Interviewer: The target is an isochorismatase from Pseudomonadota.

Target sequence: MFEIAGASLPVGTPATAALIVIDAQEEYRKGALPLSGLAPALEHMAGLIAHWRAHGGTLIHIAHHGEAGGPMFDPDGPYVSTMPEVAPRGEEPVVVKHVPNAFGGTDLQARLQERGVGQVVLAGFMTHVCVSTTARMANELGYPVTIAEDAVATRDLPCADGDGILPAAELQRAELAMLSDIFARVVATDAIIAAY

Starting binder: MTEVERLEAEARRLYREAGRELKAFLARHPDDPKARQRAISQLWRMARLFRRVERTGSPEALEVMRAGYAFTMRLIERYDR

Designer: Every structure and outcome here is a model's prediction, plausible but not verified by measurement.

Interviewer: Tell me whether R74E leaves the binder better or worse off than the starting design.

Designer: Neither; predicted binding looks about equal. Binder position 74, in helix 3, has no lasting contact with the target as arginine or glutamate, which probably explains why reversing its charge matters little. The starting design remains the running best.

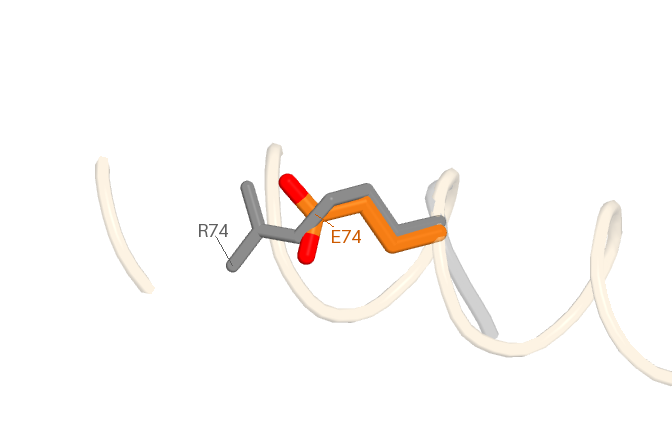
R74E, with the old side chain gray and the new one orange; target residues would be blue, but none is close enough to draw. Dashes in these pictures mark polar contacts in a single prediction; a bond that most other predictions lack is treated as absent in the text.

Interviewer: After Y15L, how well does this binder bind?

Designer: Far less well, by prediction. Y15, in helix 1, rests against the target's E67 and P71, and with leucine the model cannot place the binder reliably. A broad aromatic ring may cover that loop in a way leucine cannot. Y15 stays.

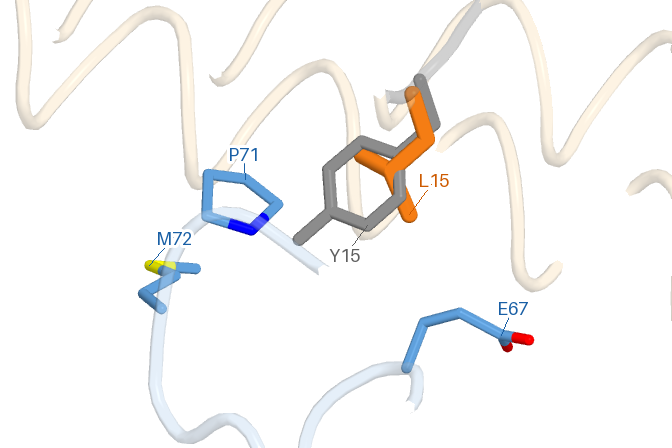
Y15L laid onto the earlier design's pose, with target E67, P71 and M72.

Interviewer: Do Y15R and I40V together make it a weaker binder?

Designer: Yes, much weaker in the model. The binding position becomes uncertain again. Besides removing the ring, this mutant shortens I40, in helix 2, which lies against the target's L33 and R155. Either change could be responsible, and neither is kept.

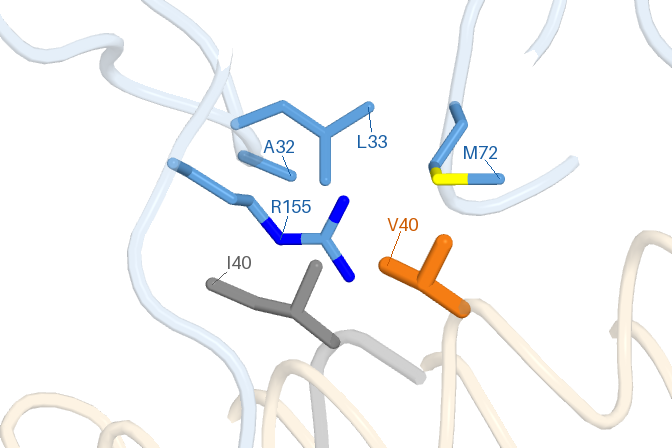
I40V, with target A32, L33, M72 and R155.

Interviewer: Where does the P33R mutant land relative to the running best?

Designer: Above it in predicted binding. The proline, in helix 2, only grazes the target's I165, whereas arginine forms a salt bridge with the target's D156. That charge pairing seems to outweigh the loss of binder R51's packing against target H98. This becomes the running best.

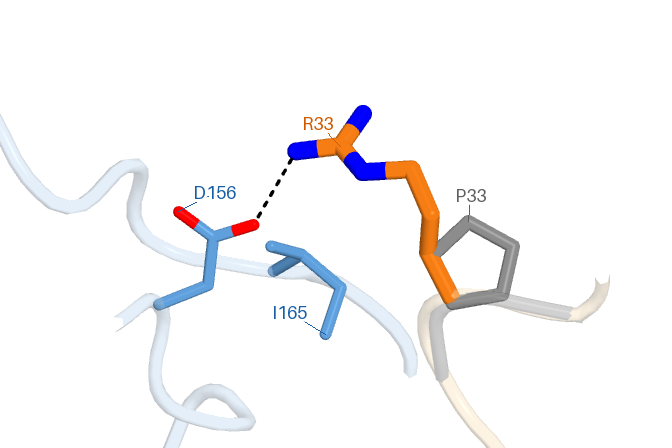
P33R, with target D156 and I165.

Interviewer: Would K23Y be a step backward?

Designer: Yes, modelled binding worsens. K23, in helix 1, touches the target's P71 and hydrogen-bonds to its backbone. Tyrosine does both and also reaches the target's A32, so the contacts don't explain the decline. It is dropped.

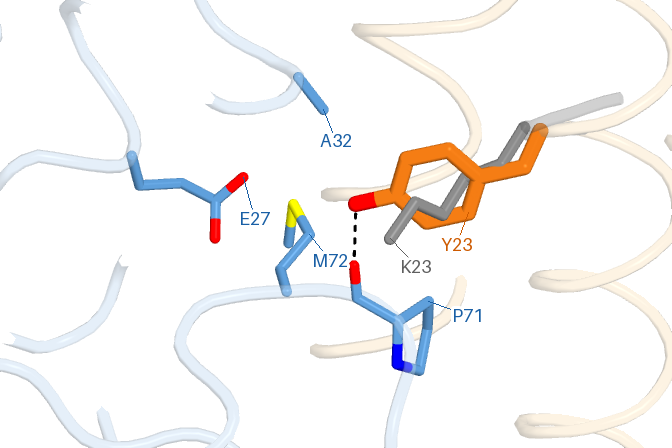
K23Y, with target E27, A32, P71 and M72.

Interviewer: Tell me whether R33F helps or hurts.

Designer: It hurts badly, according to the prediction. Phenylalanine cannot form the salt bridge to target D156, and no dependable binding arrangement emerges. Proline lacked that bridge too, so a bulky hydrophobic ring may itself be unwelcome beside the aspartate. R33 stays.

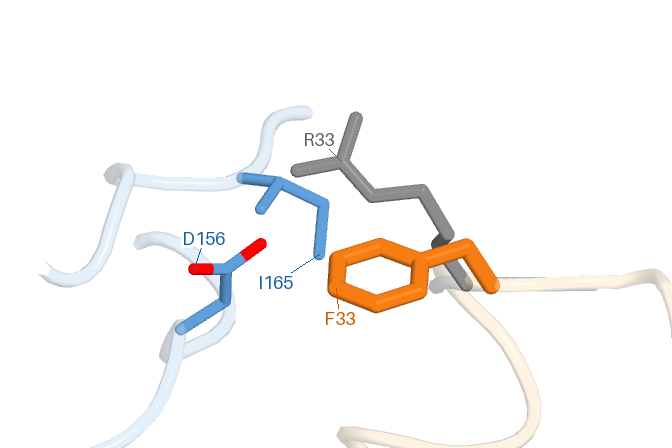
R33F, with target D156 and I165.

Interviewer: After Y15R alone, how well does it bind?

Designer: Probably less well than the running best. Arginine gains a salt bridge with target E67 but gives up tyrosine's packing against E67 and P71. The binder's K23 also loses its hydrogen bond to P71, and its F50 and E54 lose contact with E67. As with leucine, the ring's coverage seems hard to replace, so tyrosine remains.

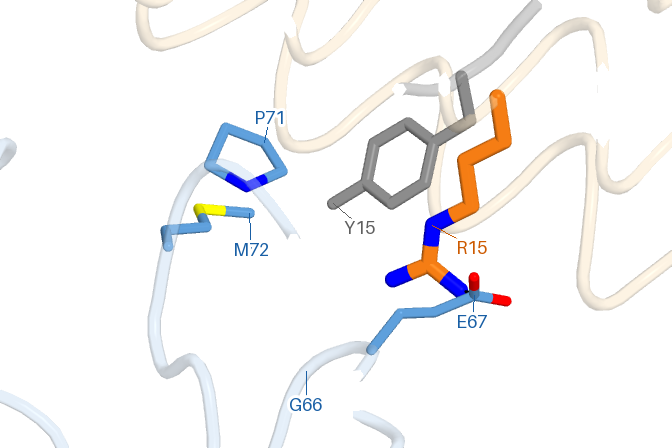
Y15R, with target G66, E67, P71 and M72.

Interviewer: Does F50K weaken binding?

Designer: No, predicted binding is essentially unchanged. In helix 2, phenylalanine's packing against target E67 gives way to a salt bridge with it. Meanwhile binder K23 loses its hydrogen bond to target P71, and binder K34 its salt bridge to target D163. Gains and losses may cancel, and F50 is retained.

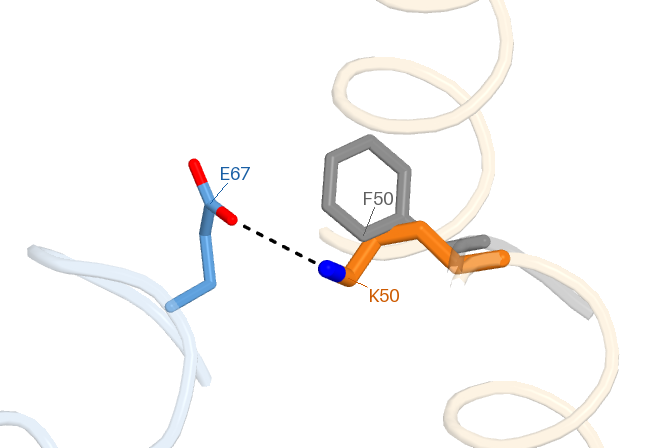
F50K, with target E67.

Interviewer: Where does the mutant with K23L and A47E land?

Designer: Above the running best, in the model. L23 still sits against target P71, though without the hydrogen bond. In helix 2, A47 hardly reaches target M72, while the longer glutamate lies against it and hydrogen-bonds to target H64. Binder R51 also gains packing and a hydrogen bond with target H98. Better filling of this region could explain the gain, but neither substitution can be credited alone. Both carry forward.

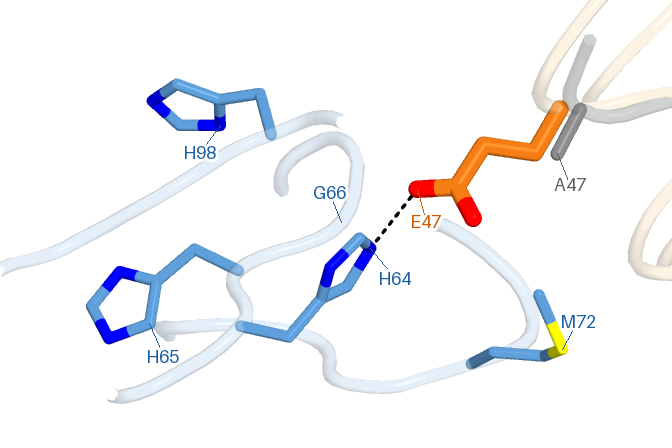
A47E, with target H64, H65, G66, M72 and H98.

Interviewer: Would S41T be a step backward?

Designer: No, the prediction is more like standing still. Serine and threonine both offer a hydroxyl from helix 2 that hydrogen-bonds to target R155, and the extra methyl apparently adds little. Serine stays.

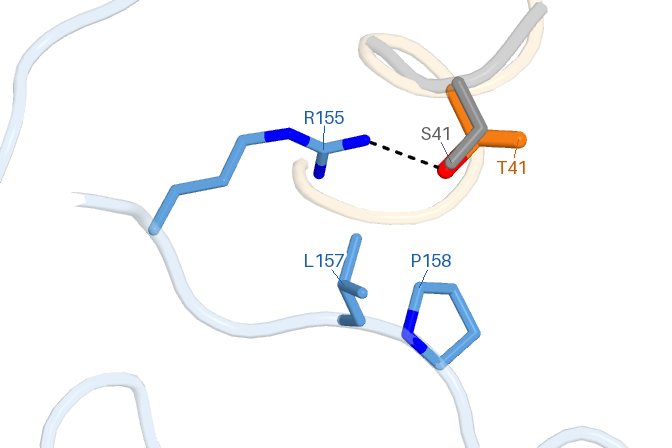
S41T, with target R155, L157 and P158.

Interviewer: Tell me whether S41E leaves binding better or worse.

Designer: Far worse, as computed. Glutamate might seem a natural partner for target R155, yet it loses that hydrogen bond and lies against target P158 instead. Binder K34 also loses its hold on target D163. The site seems to suit a short hydroxyl side chain, so S41 remains.

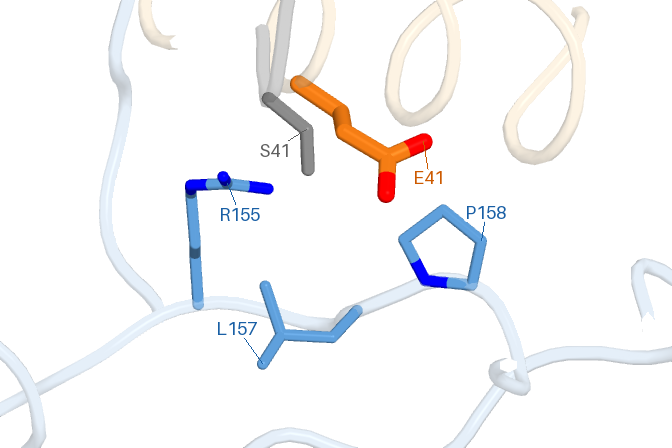
S41E, with target R155, L157 and P158.

Interviewer: After I40F, how well does it bind?

Designer: Probably less well than before. Phenylalanine keeps isoleucine's contacts with target L33 and R155 and adds target P34. The ring may be too bulky, though the contacts themselves show no cause. I40 is kept.

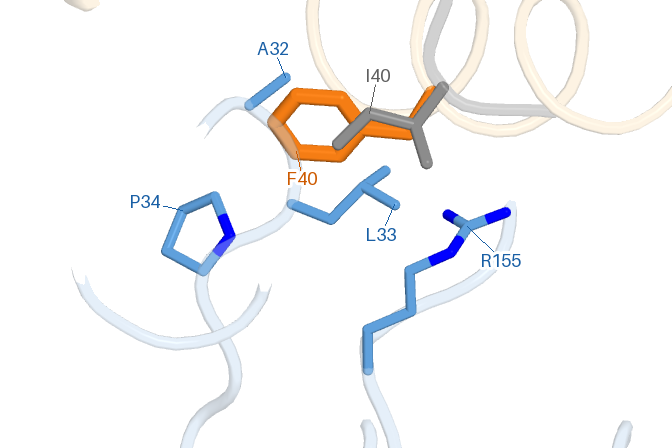
I40F, with target A32, L33, P34 and R155.

Interviewer: Does K34L make it a weaker binder?

Designer: No, it is predicted to be stronger. K34, in helix 2, touches target D163 and I165, with a salt bridge and a backbone hydrogen bond to D163. Leucine gives up those polar bonds but nestles against P158 as well as D163 and I165. Covering the nonpolar proline and isoleucine may be worth more than a charge pair that competes with water. This is the new running best.

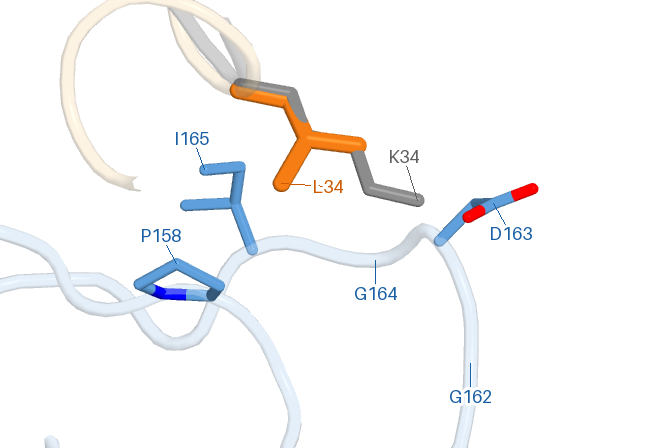
K34L, with target P158, G162, D163, G164 and I165.

Interviewer: Where does the mutant with G19N and L23E land?

Designer: Far below the running best, by prediction, with no trustworthy placement on the target. In helix 1, G19 just brushes target P71 and L23 leans on it. Asparagine may crowd the proline, or glutamate may put a negative charge against a nonpolar surface; the effects can't be separated. Both are discarded.

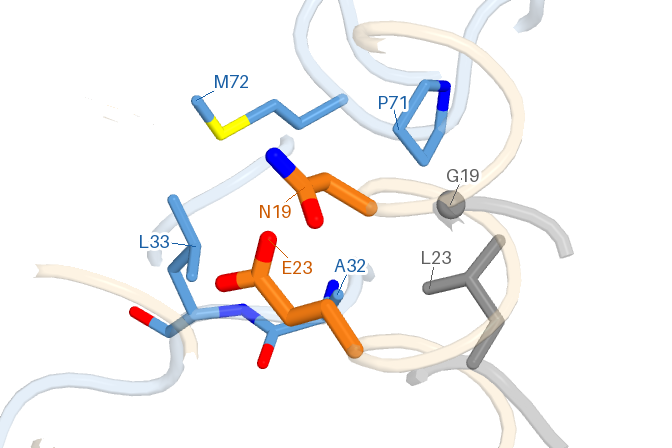
L23E and G19N laid onto the earlier design's pose, with target A32, L33, P71 and M72.

Interviewer: Would R51E be a step backward?

Designer: Yes, expected binding worsens sharply. From helix 2, R51 hydrogen-bonds to the backbone of target H65 and G66, forms a salt bridge with E67, and both touches and hydrogen-bonds to H98. Glutamate holds no lasting contact, and the binder adopts a different pose. Losing that network, along with possible repulsion from E67, is the likely cause. R51 stays.

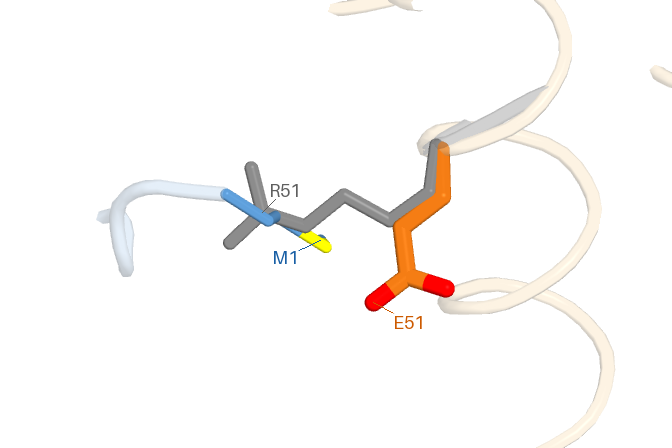
R51E, with the old binder laid onto the new pose and target M1 drawn.

Interviewer: Tell me whether L34F with E47M leaves binding better or worse.

Designer: Worse, in the prediction. F34 keeps leucine's contacts and adds target G164. M47 still meets target M72 but cannot keep glutamate's hydrogen bond to H64, and binder R38 loses its hydrogen bond to the backbone of target G162. The lost bonds may outweigh the added packing, though neither substitution can be blamed alone. Neither is kept.

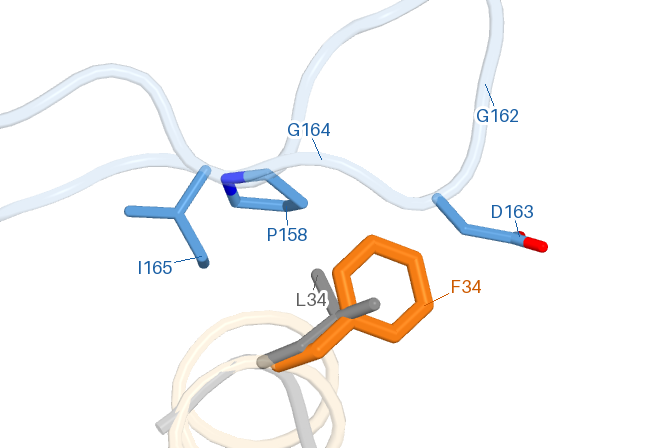
L34F, with target P158, G162, D163, G164 and I165.

Interviewer: Which design is best overall?

Designer: The one carrying K23L, P33R, K34L and A47E. It is predicted to bind far better than the start, with a confidently modelled interface.

Final binder: MTEVERLEAEARRLYREAGRELLAFLARHPDDRLARQRAISQLWRMERLFRRVERTGSPEALEVMRAGYAFTMRLIERYDR

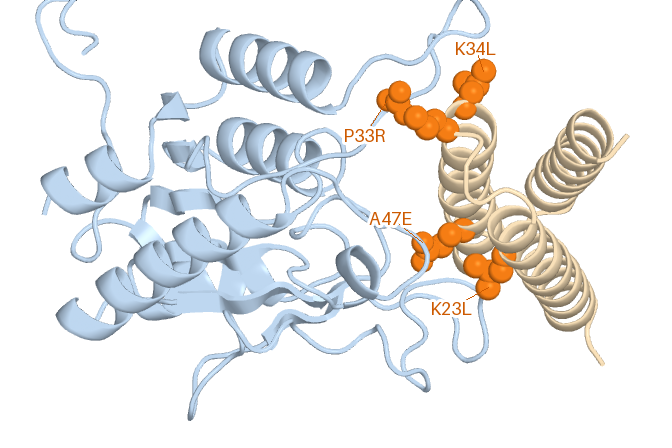
The final complex, with the target pale blue, the binder pale orange and side chains that differ from the start as orange spheres.

Interviewer: What does this target want from a binder?

Designer: The predictions favor an interface carried mainly by helix 2. Along the target's loop from R155 to I165, they favor arginine at binder position 33 for D156, leucine at 34 against P158 and I165, and a small hydroxyl at 41 for R155. Isoleucine suits position 40, against target L33. Binder Q37, R38, L43 and W44 also make contacts, but no mutant tests them.

Around the target's stretch from H64 to M72, they favor tyrosine at binder position 15 and arginine at 51, with leucine at 23 and glutamate at 47 supported as a pair. Binder R12 and R16, also unvaried, form salt bridges with target E67.

They disfavor replacing Y15 with leucine or arginine, aromatic rings at 23, 33 or 40, and glutamate at 41 or 51, as well as the pairs Y15R with I40V, G19N with L23E, and L34F with E47M. An added contact or salt bridge does not by itself improve predicted binding.